A nanobody against a HotDog domain, mutant by mutant

The surface this nanobody covers is a patch of beta strands and neighbouring loops on a HotDog ACOT-type domain-containing protein from Alphaproteobacteria. The strands offer valines, an alanine, a tryptophan and a few polar side chains, while the loops are rich in arginine. Every structure and binding outcome here comes from computation, and none has been measured.

Target sequence: MNTIPPTAESQFPFPNGRETRCLEMIFPEQANHYGTLFGGTALSLMGKAAFITASRAARHAVVMASSERIRFHTPVMVGQLADLVGRVDTVGKRSMTVHVSLVAETLASGERRLAAEGWFVLVAVNGQGRPVPVPAFQDIQHGTQQG

Starting nanobody: QVQLVESGGGLVQAGGSLRLSCAASGWVSSFNNMGWYRQAPGKQRELVAAINGDGSTKYGDFVKGRFTISRGNAKNTVYLQMNSLSVEDTAVYYCAAGHLLAPADELPYEDYYDYWGQGTQVTVSS

Folding the sequences together gives this model.
């Protein structure tokens, strides 16, 4: 059994309650024959980070309504760490726009480059798929941004 | 905070026309549903017109073909062309917008709006 420490959220809470970090090592099966991460896989990772970020911010079921301003700045290579950060950028009554950055890190050197980013709209919904008001960011959630 | 900003309201004589405009006050992701509502003194807010991202539209029964909703070329911009105005059309007109399509049979339709404008007064004199 790998005695994996509890996740940062359970033992070492995330510093920002409106932020989610997802880390992914890039392996060959995720890349083309040149060793570059598939753009579709990168987008999938960003969408997942956005979904998690919005779900945690709303503490409610969400659906993705759209994504915009998706930019691929530099390639991500096999063996690099994909460091994704989702952060709630804008909140509507029933929706959240989450900015996601994907930073490629070379583990040996610590070199980091912004590889991709985008904005994702997530809408809080009930069990019938109807939009519901997003609970406003609780003071506790905003406070944990510092802690 | 992004807000919807209405313009084009004012005083007009019965039988006249007005064109209302609405736009977001800053960058926000594309809305998939925009609409116009109105509220006269002592009355409940009611749907005037709505338009989805696919171009489909819905009008309140009282419109009777006099008003036309359309999207503008600029992102998140919507217009309401109001013709053959009568005194009964006097109200505050509000722009509303949301990111999800509102199915035709889903009510209340207003649940699909994230943002509301402050409103613009339309006054029709006899």
């Amino acid at each position: 059994m790998n005695t994996i420490p509890p996740t940062a959220e359970s033992q070492f809470p995330f510093p920002n309650g409106r932020e989610t970090r997802c880390l992914e090592m890039i392996f060959p099966e995720q890349a083309n024959h040149y060793g570059t991460l598939f753009g579709g896989t990168a987008l999938s990772l960003m969408g997942k980070a956005a979904f998690i970020t919005a779900s945690r911010a709303a503490r409610h079921a969400v659906v993705m309504a759209s994504s915009e301003r998706i930019r691929f700045h530099t390639p991500v290579m096999v063996g690099q760490l994909a460091d994704l950060v989702g952060r709630v950028d804008t909140v509507g009554k029933r929706s959240m726009t989450v900015h996601v950055s994907l930073v490629a890190e070379t583990l040996a050197s610590g070199e980091r480059r912004l590889a991709a980013e985008g904005w994702f709209v997530l809408v809080a919904v009930n069990g019938q798929g109807r939009p519901v008001p997003v609970p406003a960011f609780q003071d506790i959630q905003h406070g944990t941004q510092q802690g | 905070q992004v807000q919807l900003v209405e313009s084009g309201g004012g005083l007009v004589q019965a039988g006249g026309s007005l064109r209302l405009s609405c736009a977001a006050s800053g960058w926000v992701s594309s809305f998939n549903n925009m609409g116009w509502y109105r509220q006269a003194p002592g009355k409940q807010r009611e749907l005037v017109a709505a338009i989805n991202g696919d171009g489909s539209t819905k009008y309140g029964d009282f419109v009777k073909g006099r008003f036309t909703i359309s999207r503008g070329n600029a992102k998140n911009t919507v217009y309401l062309q109001m013709n053959s105005l009568s005194v009964e059309d006097t109200a505050v007109y509000y722009c509303a917008a949301g990111h999800l399509l509102a199915p035709a049979d889903e009510l209340p339709y207003e649940d699909y709006y994230d943002y509301w404008g402050q409103g613009t007064q339309v006054t029709v004199s006899s």

Residues are numbered sequentially along each chain, without an antibody scheme. At the start, the nanobody's CDR1 loop lies by target Glu68, Arg69 and Trp119, and its CDR3 loop spreads from the strands to target Arg94 and Arg130. Each mutant is made from, and compared with, the best nanobody so far, called the template.

Q: What happens when p.Asp111Glu lengthens an acidic side chain in CDR3?

A: Predicted binding is improved, and this mutant becomes the template. Asp111 forms salt bridges with target Arg94 and Arg130 and a backbone hydrogen bond to Arg94, whereas Glu111 only grazes them. Meanwhile, binder Asp114 gains a salt bridge with Arg94, and binder Tyr115 eases off target Gly92. These contacts do not readily explain the gain.

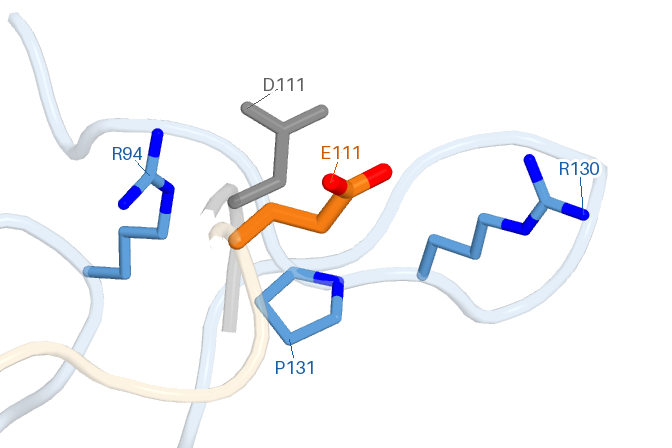
The p.Asp111Glu site, with the old side chain in gray, the new one in orange, and target Arg94, Arg130 and Pro131 in blue. Only one of the repeated predictions is pictured each time, with dashes for its possible hydrogen bonds; the discussion ignores those that don't recur across predictions.

Q: How do p.Leu100Ile and p.Glu106Pro fare together in CDR3?

A: The mutant is predicted to bind far worse. In the template, Leu100 rests against target Val63, Ala65, Val123 and Pro131, and Glu106 pairs with target Arg130. Isoleucine branches closer to the backbone and proline removes a charge, but the mutant cannot be placed reliably, and either mutation could be responsible.

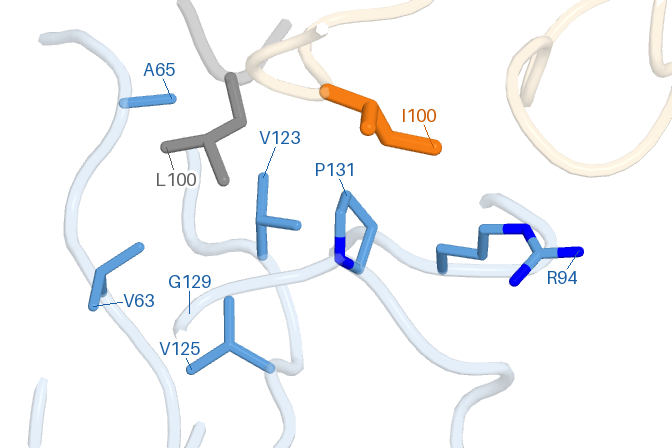
The p.Leu100Ile site with target Val63, Ala65, Val123 and Pro131.

Q: What does p.Tyr112Pro do further along CDR3?

A: Predicted binding is sharply reduced. Tyr112 lies against target Arg130 and Pro131, and the mutant has no dependable modelled position. Proline removes the aromatic ring and constrains the backbone, either of which may matter.

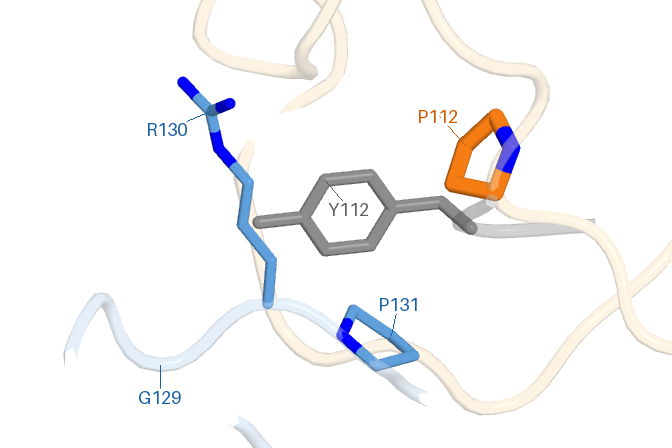
The p.Tyr112Pro mutant overlaid on the template's pose, beside target Gly129, Arg130 and Pro131.

Q: What if p.Asp114Trp puts a large ring near the end of CDR3?

A: This mutant is predicted to bind much worse. Asp114 engages target Arg94 through both a salt bridge and a hydrogen bond to its backbone. Tryptophan has no carboxylate to do either job, a likely cause, although the mutant's placement is too uncertain to inspect.

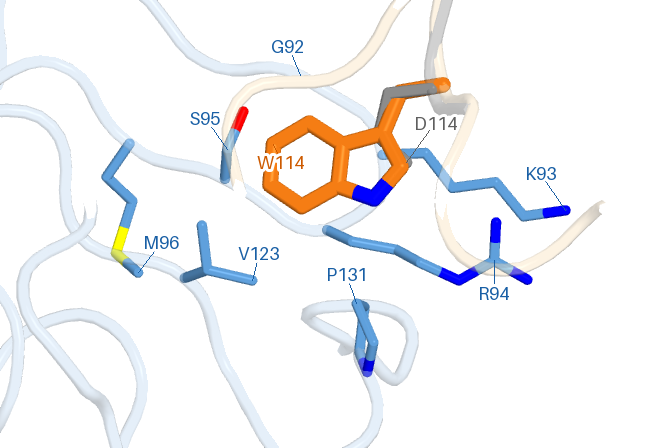
The p.Asp114Trp mutant overlaid on the template's pose, near target Lys93, Arg94 and Ser95.

Q: What comes of combining p.Trp27Arg in CDR1 with p.Glu106Asp in CDR3?

A: Predicted binding is essentially unchanged, so the template stays. Trp27 leans on target Arg69 and Trp119. Arg27 still reaches Trp119, hydrogen-bonds through its backbone to Arg69 and adds a salt bridge with target Asp89, while Asp106 keeps the bridge to target Arg130. Binder Val28 and Tyr115 gain contacts, but Asp114 loses its salt bridge, so gains and losses may cancel.

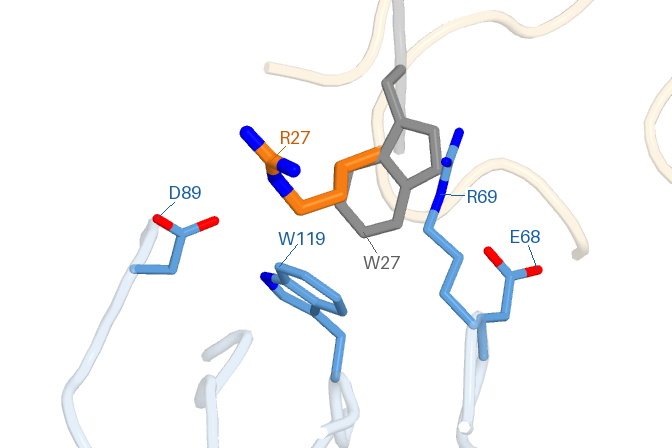
The p.Trp27Arg site with target Glu68, Arg69, Asp89 and Trp119.

Q: How does an aliphatic side chain perform in p.Tyr112Leu?

A: Predicted binding is greatly reduced. No trustworthy pose emerges to show what replaces tyrosine's contacts with target Arg130 and Pro131. Leucine lacks proline's backbone constraint, so losing the tyrosine side chain itself appears costly.

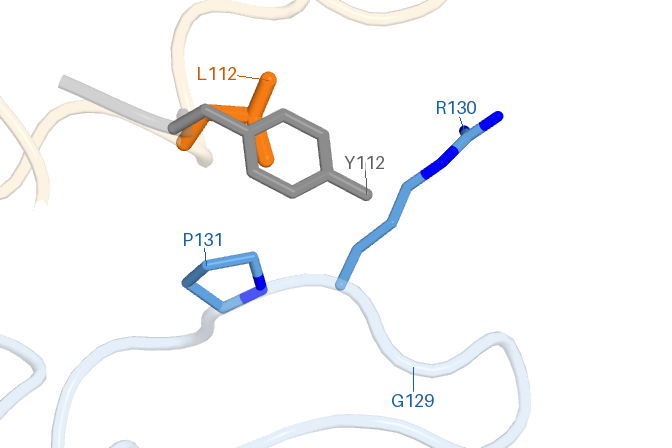
The p.Tyr112Leu site beside target Gly129, Arg130 and Pro131.

Q: What follows when p.Leu100Gly removes a CDR3 side chain?

A: The mutant is predicted to bind worse. Where leucine covers a nonpolar patch, glycine only brushes target Ala65 and Val123, and binder Trp27 also slips off target Trp119. Burying less hydrophobic surface is the probable cost.

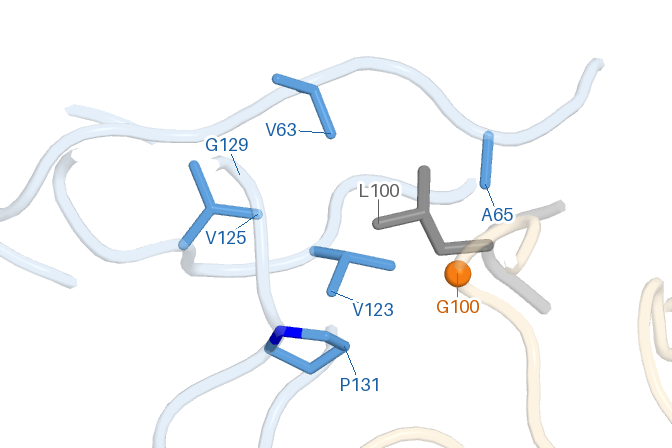
The p.Leu100Gly site facing target Val63, Ala65, Val123 and Pro131.

Q: What about p.Asp114Tyr, which brings a ring with a hydroxyl?

A: Predicted binding is reduced by a wide margin, and the mutant finds no reliable seat on the target. As with tryptophan, a bulky neutral ring seems a poor substitute for the acid that holds target Arg94.

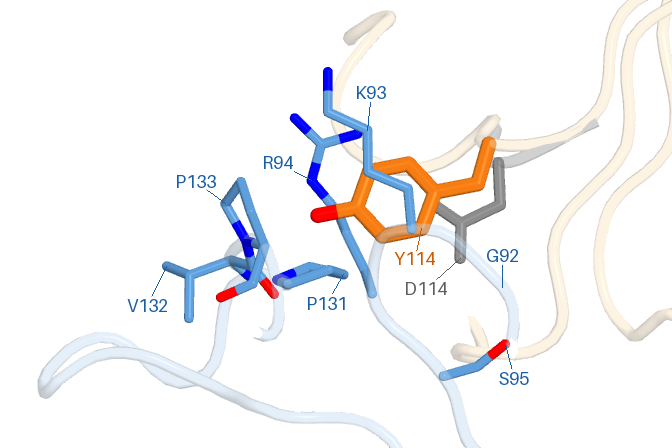
The p.Asp114Tyr mutant overlaid on the template's pose, near target Gly92, Lys93, Arg94 and Ser95.

Q: What is the effect of a negative charge in CDR1, from p.Trp27Asp?

A: The mutant is predicted to bind far worse. Asp27 forms a salt bridge with target Arg69 but gives up tryptophan's packing against Arg69 and Trp119. Binder Asp114 also loses its bridge to target Arg94, though that happens in the Arg27 mutant too. Tryptophan and arginine both reach Trp119, suggesting that reach matters more here than a matching charge.

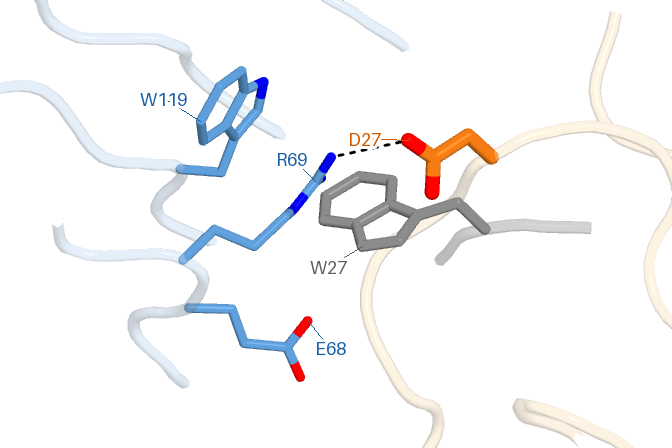
The p.Trp27Asp site with target Glu68, Arg69 and Trp119.

Q: What happens when p.Leu100Phe offers the nonpolar patch an aromatic ring?

A: Predicted binding is steeply reduced. Leucine fits among target Val63, Ala65, Val123 and Pro131, while the phenylalanine mutant cannot be positioned with any certainty. Both side chains are hydrophobic, so the patch seems to select for size and shape as well.

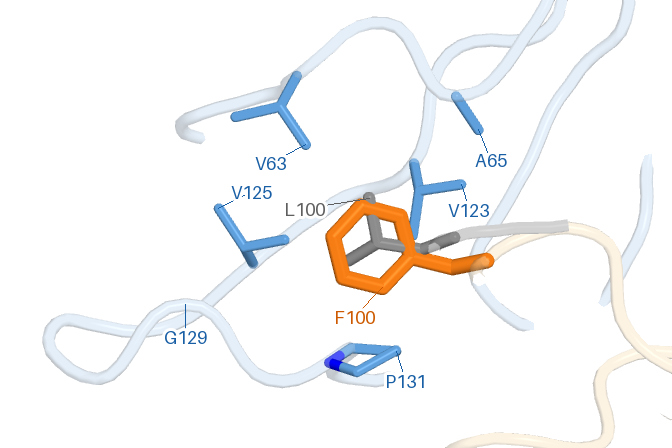
The p.Leu100Phe site with target Val63, Ala65, Val123 and Pro131.

Q: How does p.Val28Ile in CDR1 work alongside p.Glu111His in CDR3?

A: Predicted binding is reduced. Val28 only skims target Glu68, while Ile28 presses against both it and Thr97. His111 lies closer against target Arg94 than glutamate does and adds a backbone hydrogen bond. However, binder Asp114 loses its hydrogen bond and salt bridge to that arginine, which may outweigh the additions. Neither mutation can be singled out.

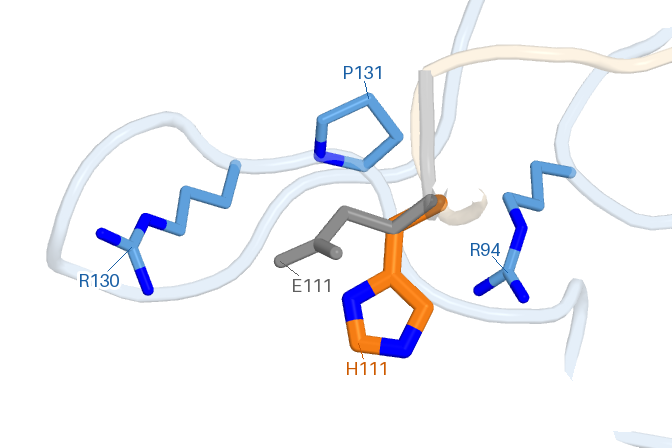
The p.Glu111His site with target Arg94, Arg130 and Pro131.

Q: What results from pairing p.Ser29Phe in CDR1 with p.His99Tyr in CDR3?

A: The mutant is predicted to bind better, and both mutations join Glu111 in the template. Ser29 meets only target Glu68, whereas Phe29 spreads across target Glu68, Arg69, Thr97, Trp119 and Val121. Tyr99 sits on Val121 just as histidine does. Elsewhere, binder Trp27 loses touch with Trp119, and binder Lys75, in the framework, comes close to the like-charged Arg69. The broad footprint of Phe29 is a plausible source of the gain, but neither mutation is tested alone, so the credit goes to the pair.

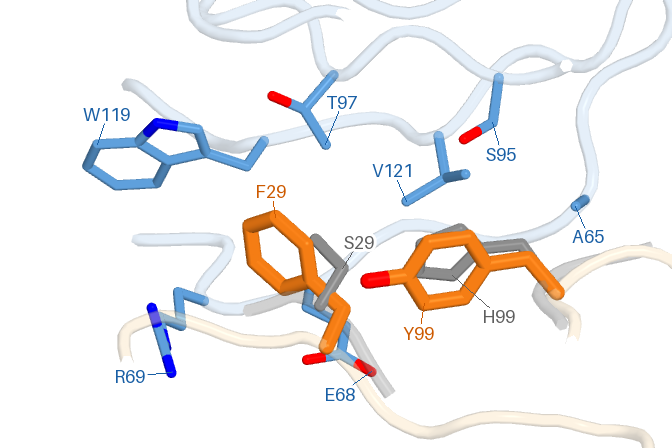
The p.Ser29Phe and p.His99Tyr sites with target Glu68, Arg69, Thr97, Trp119 and Val121.

Q: How does this template respond to an acid in CDR3, from p.Leu100Asp?

A: Predicted binding is heavily reduced. Leu100 still covers target Val63, Ala65, Val123 and Pro131 in the template, and the mutant yields no credible pose. None of those side chains can pair with a carboxylate, so burying one there is probably expensive.

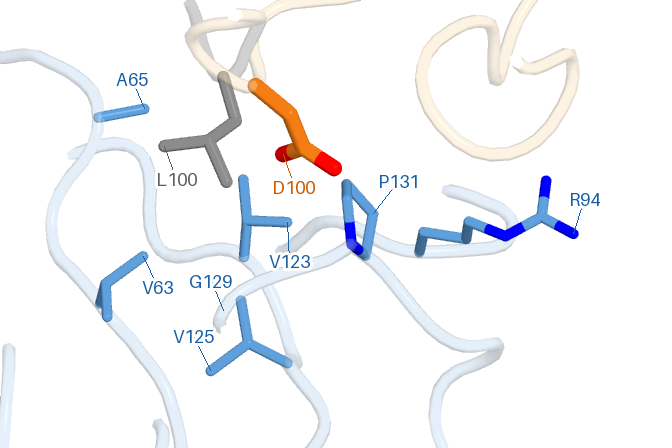
The p.Leu100Asp mutant overlaid on the template's pose, facing target Val63, Ala65, Val123 and Pro131.

Q: What do p.Glu111Arg and p.Tyr115Pro do together in CDR3?

A: This mutant is predicted to bind far worse. The original contacts are light: Glu111 grazes target Arg94 and Pro131, and Tyr115 brushes target Gly92 and Ser95. Arginine may be repelled by the target's positive loops, and proline may distort CDR3. With two mutations and no reliable pose, the cause remains open.

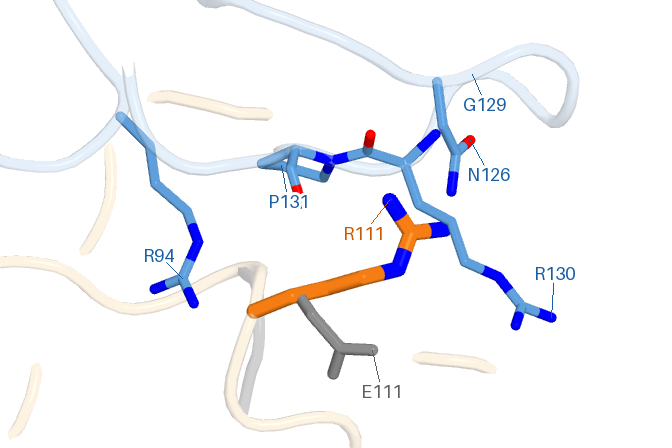
The p.Glu111Arg site, with the mutant overlaid on the template's pose, near target Arg94, Arg130 and Pro131.

Q: What if p.Tyr112Gln exchanges the ring for an amide?

A: Predicted binding is much reduced. Gln112 keeps tyrosine's contact with target Pro131 but loses the one with Arg130. Shifts elsewhere, including binder Trp27 returning to target Trp119, do not compensate. A flat ring can lie along an arginine side chain, and that packing may be what glutamine fails to supply.

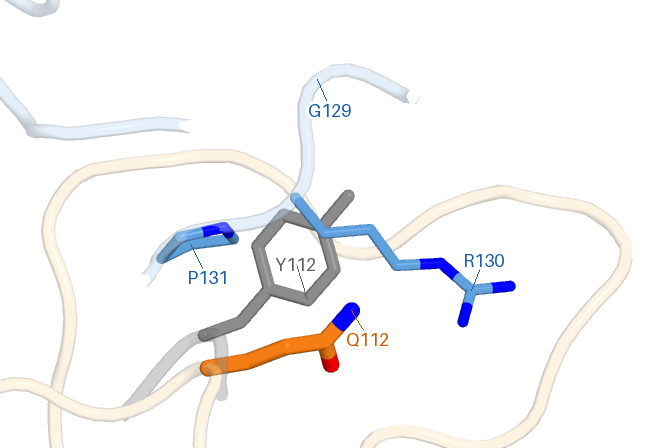
The p.Tyr112Gln site beside target Gly129, Arg130 and Pro131.

Q: How does the same amide fare in p.Leu100Gln?

A: The mutant is predicted to bind much worse. Gln100 still reaches target Val123 and Pro131 but lacks leucine's contacts with Val63 and Ala65. Even without a charge, a polar side chain appears ill suited to this hydrophobic surface.

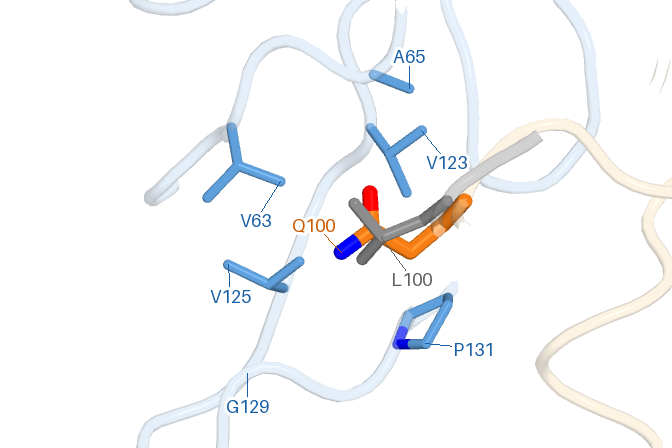
The p.Leu100Gln site with target Val63, Ala65, Val123 and Pro131.

Q: What does one extra methylene group do in p.Asp114Glu?

A: Predicted binding is improved, and Glu114 is carried into the template. Before the mutation, Asp114 rests against target Lys93 and Arg94 and hydrogen-bonds to Ser95 and the backbone of Arg94. Glu114 keeps all of this, packs against Ser95 and adds hydrogen bonds to the backbones of Lys93 and Ser95. Binder Tyr99 also settles against Ser95. The longer side chain probably lets the carboxylate reach a row of backbone NH groups.

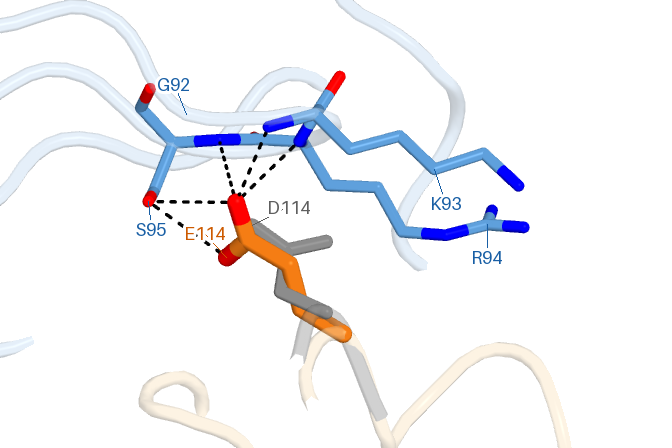
The p.Asp114Glu site with target Gly92, Lys93, Arg94 and Ser95.

Q: What comes of enlarging the ring with p.Tyr112Trp?

A: The mutant is predicted to bind worse, and the template stays. Trp112 lies against target Arg130 and Pro131 as tyrosine does, which may be why the loss is milder than with proline, leucine or glutamine. Binder Glu111 gains a salt bridge with Arg130, but Glu114 loses its hydrogen bond to the backbone of target Ser95. The larger ring may nudge CDR3 out of position.

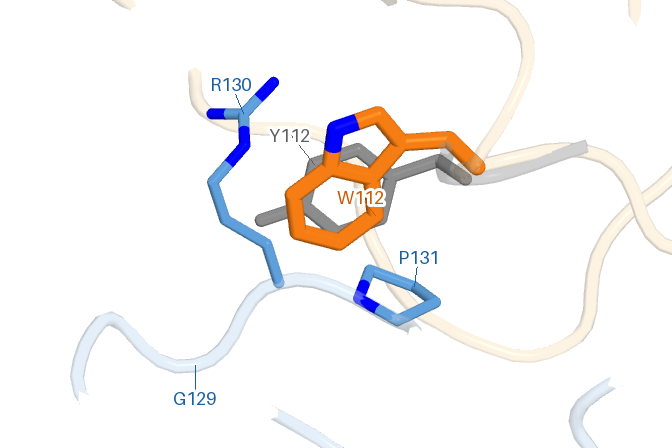
The p.Tyr112Trp site beside target Gly129, Arg130 and Pro131.

The best nanobody in the series carries p.Ser29Phe, p.His99Tyr, p.Asp111Glu and p.Asp114Glu. It is predicted to bind far better than the start, and its interface is modelled with confidence.

Final nanobody: QVQLVESGGGLVQAGGSLRLSCAASGWVFSFNNMGWYRQAPGKQRELVAAINGDGSTKYGDFVKGRFTISRGNAKNTVYLQMNSLSVEDTAVYYCAAGYLLAPADELPYEEYYEYWGQGTQVTVSS

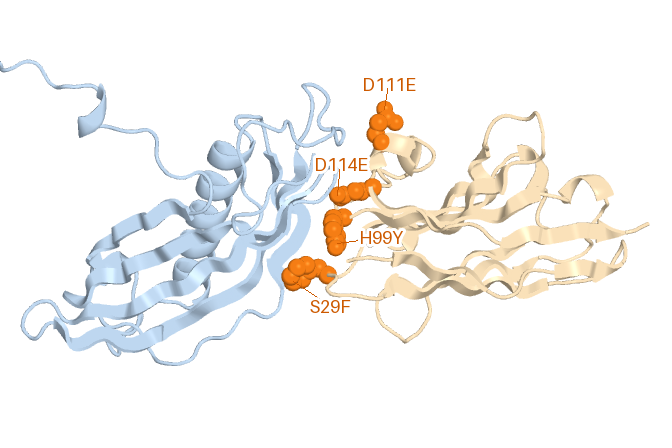
The whole final complex, with the target in pale blue, the nanobody in pale orange and the side chains that differ from the start as orange spheres.

Against this target, the predictions favor a binder anchored by three CDR3 positions. Position 100 does best with leucine on the nonpolar patch of target Val63, Ala65, Val123 and Pro131. Position 112 needs an aromatic ring against target Arg130 and Pro131, with tyrosine ahead of tryptophan. Position 114 needs an acid, preferably glutamate, to hydrogen-bond with the target backbone from Lys93 to Ser95.

Around these anchors, the predictions favor Phe29 and Tyr99 together over the strands, glutamate over aspartate at 111, and a large side chain at 27. The best design also keeps an acid at 106 facing target Arg130, and binder Ser30 and Lys75 on target Glu68. The changes to avoid are glycine, phenylalanine or a polar residue at 100, a nonaromatic residue at 112, a bulky ring at 114 and aspartate at 27. Every mutant with a new proline in CDR3 is also predicted to bind far worse, although only at 112 is proline tested alone.